# Tuning a nanobody against a bacterial DNA-binding protein

The target is a bacterial methylated-DNA-[protein]-cysteine S-methyltransferase DNA binding domain-containing protein.

Target sequence: MSIESSPVPLNKTARIEAIIALIPAGRVVSYGQVADLAGLPGRARLVGKVLRETDKVLPWHRVLGAAGTISLPKGSPSFAEQTGRLQREGVVVIGGRVRMKEWQWQPDLAELLFLLPF

Starting nanobody: EVQLVESGGGLVQAGGSLRLSCAASGFTLSRYIVDWYRQAPGKQRVVVASIINPGNTFYSNSVKGRFTISRDNAKNTVYLQMNSLKPEDTAVYYCAATPSKPTSGGSTLYWGQGTQVTVSS

In silico complex, binder last:
Amino acid sequence: MSIESSPVPLNKTARIEAIIALIPAGRVVSYGQVADLAGLPGRARLVGKVLRETDKVLPWHRVLGAAGTISLPKGSPSFAEQTGRLQREGVVVIGGRVRMKEWQWQPDLAELLFLLPF
Amino acid sequence: EVQLVESGGGLVQAGGSLRLSCAASGFTLSRYIVDWYRQAPGKQRVVVASIINPGNTFYSNSVKGRFTISRDNAKNTVYLQMNSLKPEDTAVYYCAATPSKPTSGGSTLYWGQGTQVTVSS
């Protein structure tokens, strides 16, 4: 029943970081989906906090709001960077939004559990 | 002093290989997303490969399957292995390091000076 497969359970931050590190180029996830995959349902805001505070280099640009929205202020340098990185990877971004039905990461859960340290 | 320096360019015949290096000094490259760009004569600079964390790479369609980006944190260096080179790969190749967080609007994106790659037919 447990999602954890590691001999030593990881803390919530490390689990979130591990999930984000696995998002492939050209795919996107919502904050809620990251939380669900990390075994932390309902903790989408914690995912945002982890991304703001992490010292790891992660594909932060692949994490979006539930409606496929870039949550950063339009016109900001960070909004432009996220948009540009998604577009380089082939993701269609229109009006700061990605069609999640088309671009959402759909990992094979068996393979994901095999790759996770938790 | 902060520097990002490309090397390994040169003249090679079509079908050949080159390995480009992107070495950082004055900062820790492993904390950055690293992109390789190229700019062919008269064209815009375009990204060809990116590396974020181990196993998380991106390649443009024009180089996928022929180029491999890799990171050696102990040497503070990122590489671009270029195989099966074509004349269309002729360009100045640049590496760029971008902060790992979107809130680094005041952080300088570091660019190297570029290294010329020329592929003769």

The site spans helices and loops. The nanobody's CDR3 loop lies against target Trp60, CDR2 meets target Ala21 and Val57 to Pro59, and Asp35 in CDR1 forms salt bridges with target Arg85 and Arg88. Numbering is sequential along each chain, without an antibody scheme.

All structures and binding effects here are computed and would need testing in the laboratory. Each design is built from and compared with the best so far, called the reference.

## 1. Positions 30, 99 and 100

Q: What happens with isoleucine in place of Ser30, valine in place of Pro99 and tyrosine in place of Ser100?

A: The design scores far below the starting nanobody and cannot be placed reliably. Tyrosine may be too bulky where Ser100 nestles against target Val57 and Trp60, but no substitution is isolated.

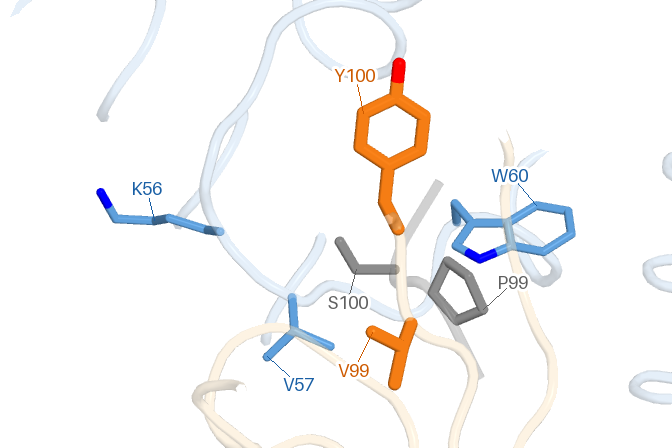
Binder Tyr100 and Val99 are overlaid on the earlier pose near target Val57 and Trp60, with old side chains gray, new ones orange and target residues blue. In every panel, a dashed line is a polar contact in that particular model; only those that persist from model to model count as bonds in the text.

## 2. Positions 31, 99 and 105

Q: What about asparagine in place of Arg31, arginine in place of Pro99 and aspartate in place of Gly105?

A: This is predicted to strengthen binding and becomes the reference. The new residues at most graze the target, suggesting an indirect effect. Binder Ser100 gains hydrogen bonds to target Trp60 and Glu81, although binder Thr98 loses its bond to target Arg85.

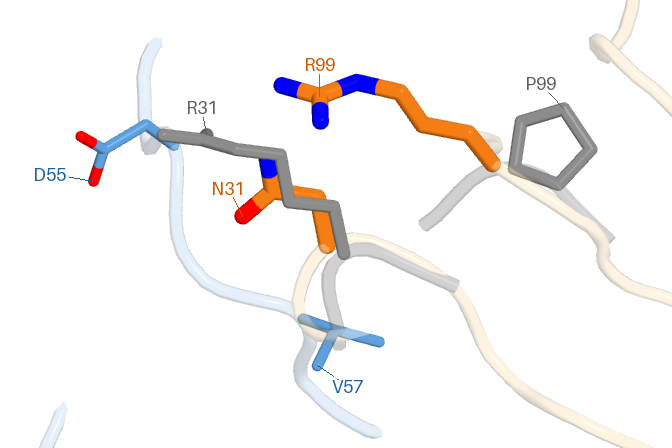
Binder Asn31 and Arg99 appear with target Asp55 and Val57.

## 3. Positions 33, 100 and 109

Q: How do leucine in place of Ile33, valine in place of Ser100 and aspartate in place of Leu109 fare?

A: They underperform badly in silico, leaving no dependable pose. Valine lacks serine's hydrogen-bonding hydroxyl, and leucine may fit differently against target Val57 and Arg85. Leu109 has no lasting contact to lose.

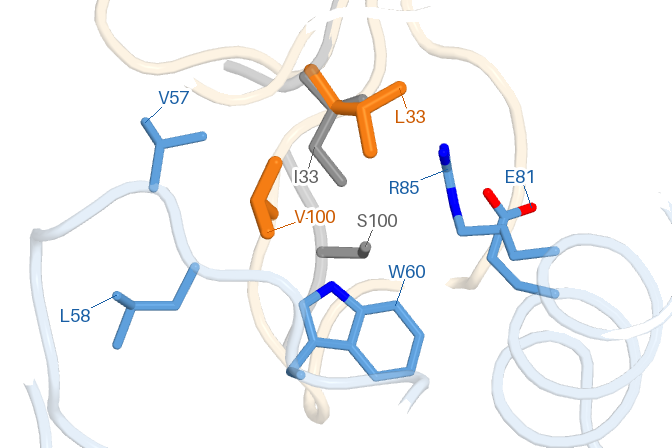
Binder Val100 and Leu33 appear with target Val57, Trp60, Glu81 and Arg85.

## 4. Position 103

Q: What does tryptophan in place of Thr103 do?

A: It is expected to enhance affinity and joins the reference. Threonine bonds through its backbone to target Ser78, whereas tryptophan rests against target Arg52 and Leu72. The broad ring probably covers nonpolar surface that threonine cannot reach.

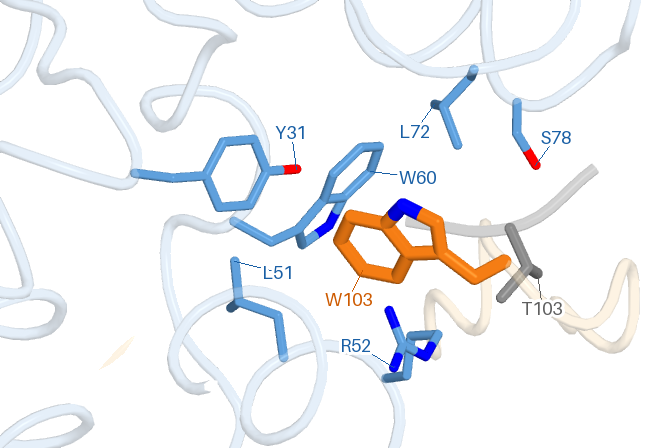
Binder Trp103 appears with target Arg52, Trp60, Leu72 and Ser78.

## 5. Positions 100 and 106

Q: What follows from leucine in place of Ser100 and asparagine in place of Gly106?

A: The result is a much poorer predicted binder. Leucine still touches target Trp60 and Glu81 but gives up serine's hydrogen bonds, a likely cost. Binder position 106 makes no consistent contact either way.

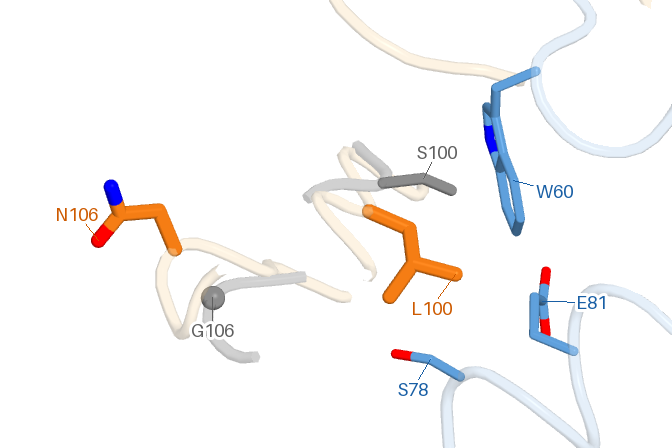
Binder Leu100 and Asn106 appear with target Trp60, Ser78 and Glu81.

## 6. Position 31

Q: What comes of lysine in place of Asn31?

A: It scores about level with the reference and is not adopted. Asparagine brushes target Val57, and lysine only skims target Asp55 and Val57, with no salt bridge.

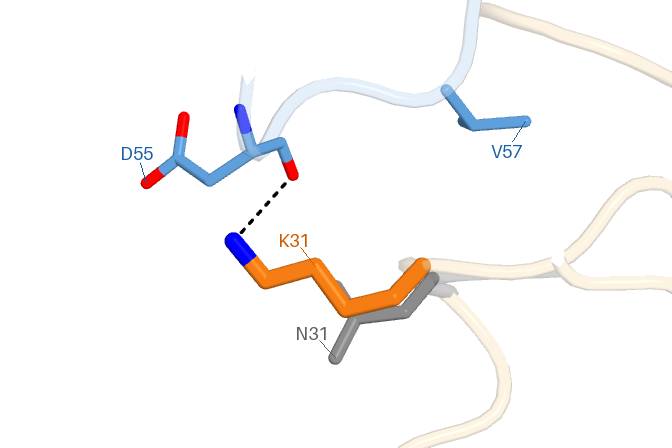
Binder Lys31 appears with target Asp55 and Val57.

## 7. Positions 58 and 100

Q: How about tyrosine in place of Phe58 and leucine in place of Ser100?

A: The pair is predicted to weaken binding greatly. Serine's hydrogen bonds vanish again, while tyrosine keeps phenylalanine's contact with target Arg88 but loses target Ala25 and Glu89. Binder Asp35 also nears target Glu81, which may repel it.

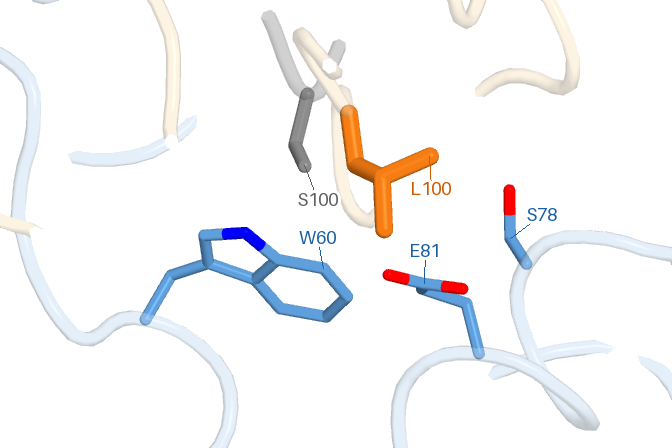
Binder Leu100 appears with target Trp60, Ser78 and Glu81.

## 8. Positions 53 and 103

Q: What happens with glycine in place of Asn53 and threonine in place of Trp103?

A: The design scores below the reference. Glycine loses the hydrogen bond to the backbone of target Ala21, and threonine surrenders the packing against target Arg52 and Leu72. Both losses may contribute.

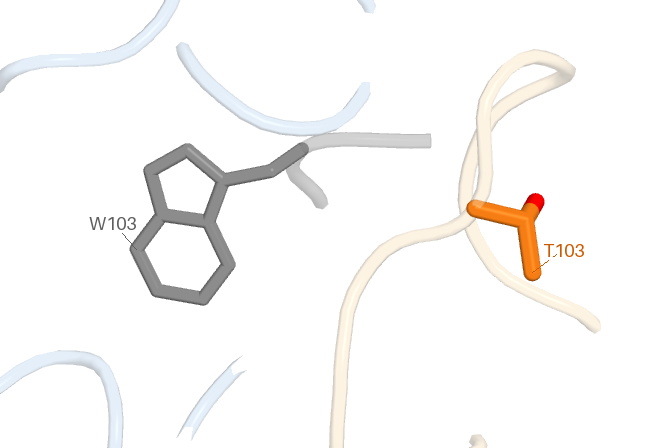
Threonine in place of binder Trp103 is shown with the old binder overlaid on the new pose.

## 9. Positions 100, 102 and 107

Q: What about leucine in place of Ser100, asparagine in place of Pro102 and isoleucine in place of Ser107?

A: They are expected to reduce affinity sharply. The pose shifts, and although Leu100 and Ile107 meet target Trp60, serine's hydrogen bonds and proline's packing there disappear. Binder Asp35 also loses its salt bridge to target Arg88. The new nonpolar contact apparently cannot compensate.

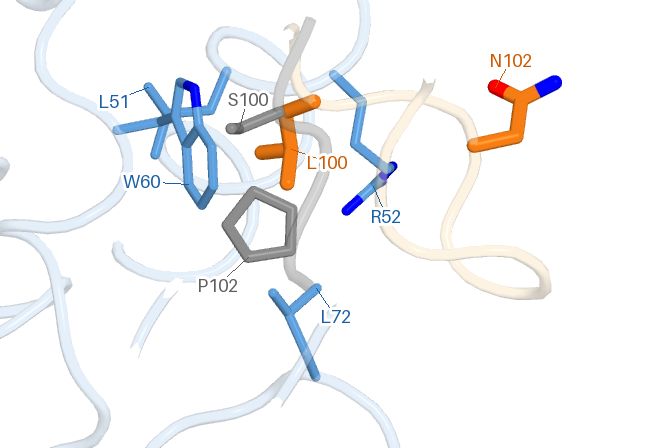
Binder Leu100 and Asn102 appear with target Leu51, Arg52 and Trp60, with the old binder overlaid on the new pose.

## 10. Positions 58, 100 and 103

Q: How do glutamate in place of Phe58, isoleucine in place of Ser100 and arginine in place of Trp103 fare?

A: They score far below the reference, with no trustworthy pose. Besides the missing hydroxyl, repulsion is plausible: the glutamate would face target Glu89, and the arginine target Arg52.

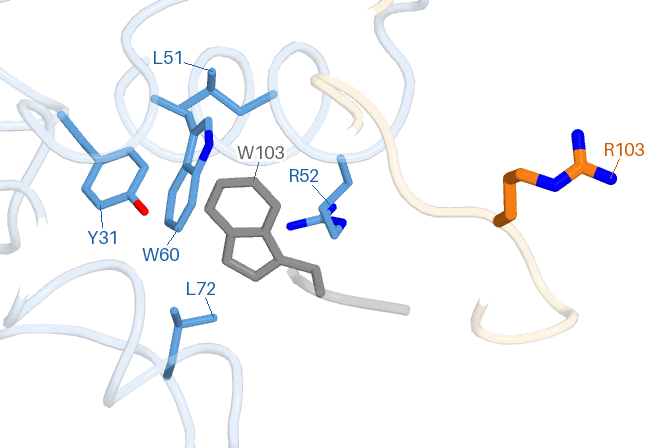
Binder Arg103 is overlaid on the earlier pose near target Arg52, Trp60 and Leu72.

## 11. Position 102

Q: What does asparagine in place of Pro102 do alone?

A: It makes a far poorer predicted binder whose placement is uncertain. Proline lies against target Trp60, and its ring restricts the backbone, probably holding CDR3 in shape.

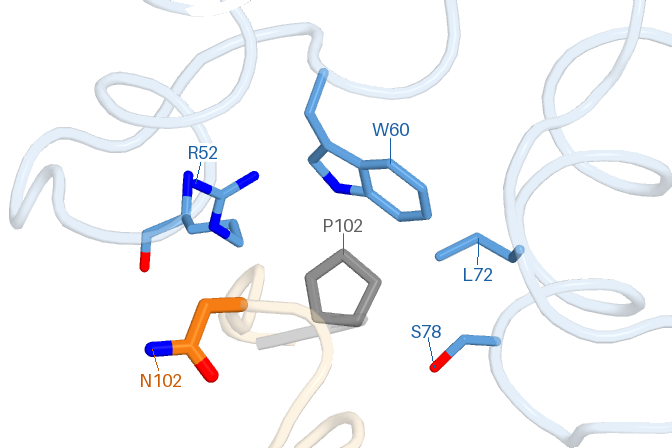
Binder Asn102 is overlaid on the earlier pose near target Trp60, Leu72 and Ser78.

## 12. Position 102

Q: And threonine in place of Pro102?

A: It also underperforms severely in silico, without a reliable pose. Threonine offers a methyl group but no ring, which again suggests that proline's shape and rigidity matter.

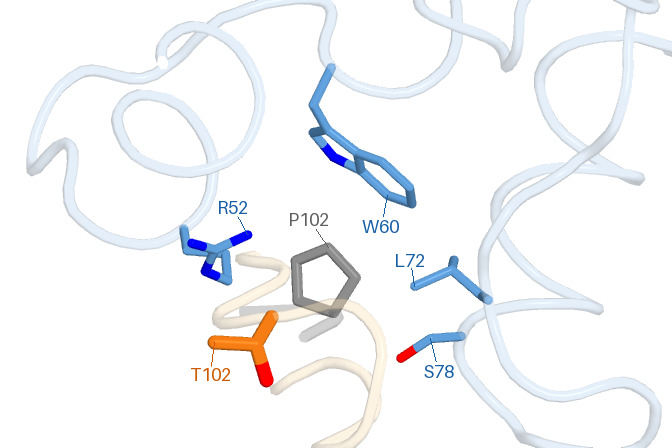
Binder Thr102 is overlaid on the earlier pose near target Trp60, Leu72 and Ser78.

## 13. Positions 100 and 103

Q: What follows from valine in place of Ser100 and phenylalanine in place of Trp103?

A: Binding is predicted to weaken greatly. Valine touches target Trp60 and Glu81 without hydrogen bonding, while phenylalanine keeps target Arg52 but trades target Leu72 for Tyr31. Their effects cannot be separated.

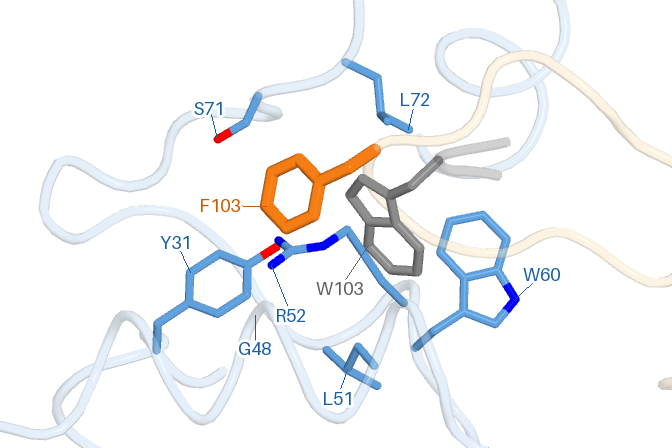
Binder Phe103 appears with target Tyr31, Arg52 and Leu72.

## 14. Position 53

Q: How does tyrosine in place of Asn53 fare?

A: It scores below the reference. Asparagine sits against target Ala21 and bonds to its backbone, whereas tyrosine merely grazes target Val57. As with glycine, losing that bond is a likely cause.

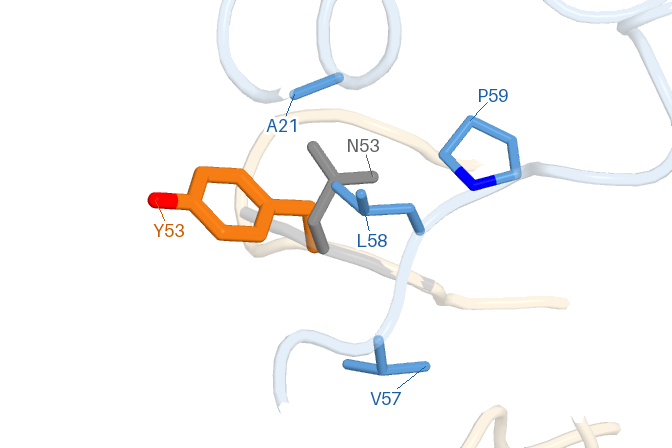
Binder Tyr53 appears with target Ala21 and Val57.

## 15. Position 98

Q: What comes of lysine in place of Thr98?

A: It is expected to reduce affinity substantially. In the current reference, threonine hydrogen-bonds to target Arg85. Lysine reaches target Glu81 but puts positive charge beside that arginine, probably repelling it. The salt bridge from binder Asp35 to target Arg88 also breaks.

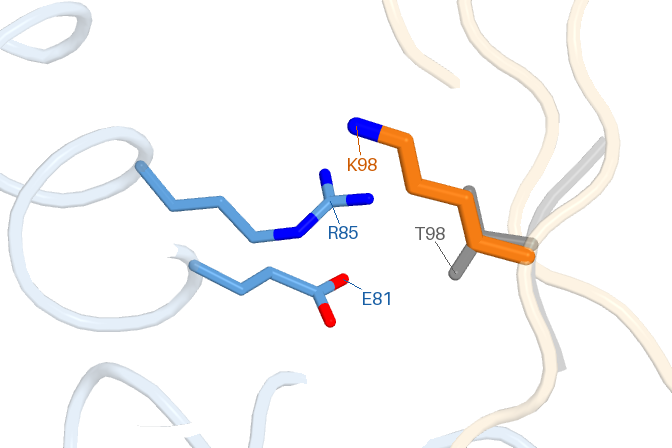
Binder Lys98 appears with target Glu81 and Arg85.

## 16. Positions 98, 103 and 105

Q: What about arginine in place of Thr98, serine in place of Trp103 and phenylalanine in place of Asp105?

A: The design scores far below the reference, and no convincing pose emerges. Positive charge near target Arg85 and removal of the tryptophan ring are both plausible causes.

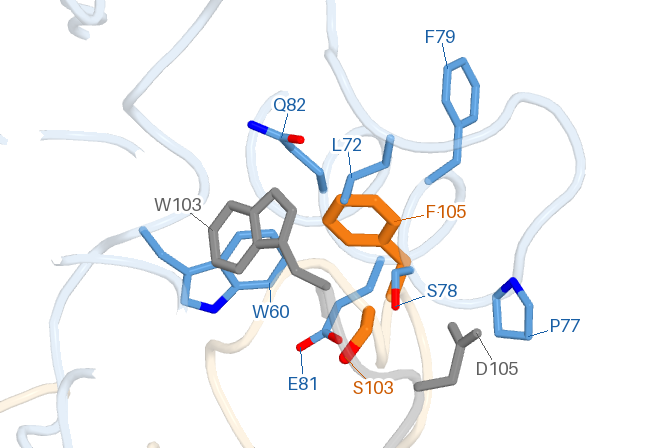
Binder Ser103 and Phe105 are overlaid on the earlier pose near target Trp60, Leu72 and Ser78.

## 17. Position 56

Q: What does aspartate in place of Asn56 do?

A: It underperforms in silico. A hydrogen bond to target Arg62 becomes a salt bridge, but bonds to the backbone of target Ala21 and Ile23 disappear, and binder Asn53 loses its hold too. Asparagine's side chain can donate hydrogen bonds and aspartate's cannot, which likely explains the result.

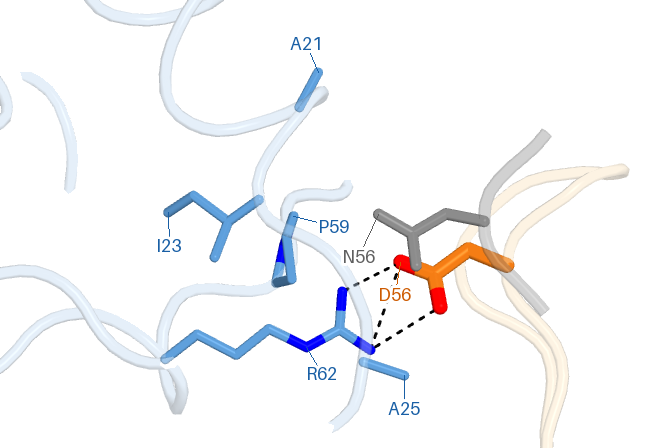
Binder Asp56 appears with target Ala21, Ile23 and Arg62.

## 18. Positions 31 and 52

Q: What happens with lysine in place of Asn31 and valine in place of Ile52?

A: This is a better predicted binder and becomes the reference. Lysine still only skims target Asp55 and Val57 and made little difference alone, pointing to valine or the combination. Valine meets target Val57, Leu58 and Pro59 just as isoleucine does, so the contacts do not explain the gain.

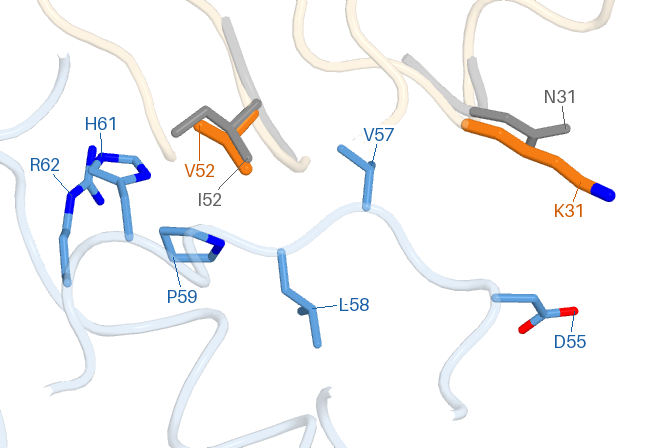
Binder Val52 and Lys31 appear with target Asp55, Val57, Leu58 and Pro59.

## What this target wants

Design 18 is the overall best, scoring far above the start with a confidently predicted interface. It carries the substituted residues Lys31, Val52, Arg99, Trp103 and Asp105.

Final nanobody: EVQLVESGGGLVQAGGSLRLSCAASGFTLSKYIVDWYRQAPGKQRVVVASIVNPGNTFYSNSVKGRFTISRDNAKNTVYLQMNSLKPEDTAVYYCAATRSKPWSDGSTLYWGQGTQVTVSS

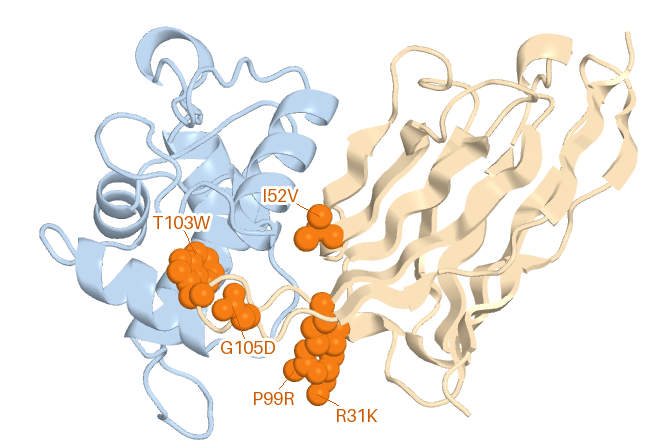
The final complex shows the target in pale blue, the binder in pale orange and side chains differing from the start as orange spheres.

Around target Trp60, the predictions favor a CDR3 with small, polar Ser100 also bonding to target Glu81, rigid Pro102, and a large aromatic Trp103 covering target Leu51, Arg52 and Leu72. Every design replacing Ser100 scores far lower, though each includes other substitutions.

In CDR2, they favor compact, nonpolar Val52, the amides of Asn53 and Asn56 for bonding to the target backbone, and the ring of Phe58. Target Arg85 and Arg88 are served by binder Asp35, Tyr37 and Thr98, though only the last of these was varied.

The predictions argue against positive charge at binder position 98, replacing Pro102, and trading well-placed hydrogen bonds for extra bulk or a salt bridge.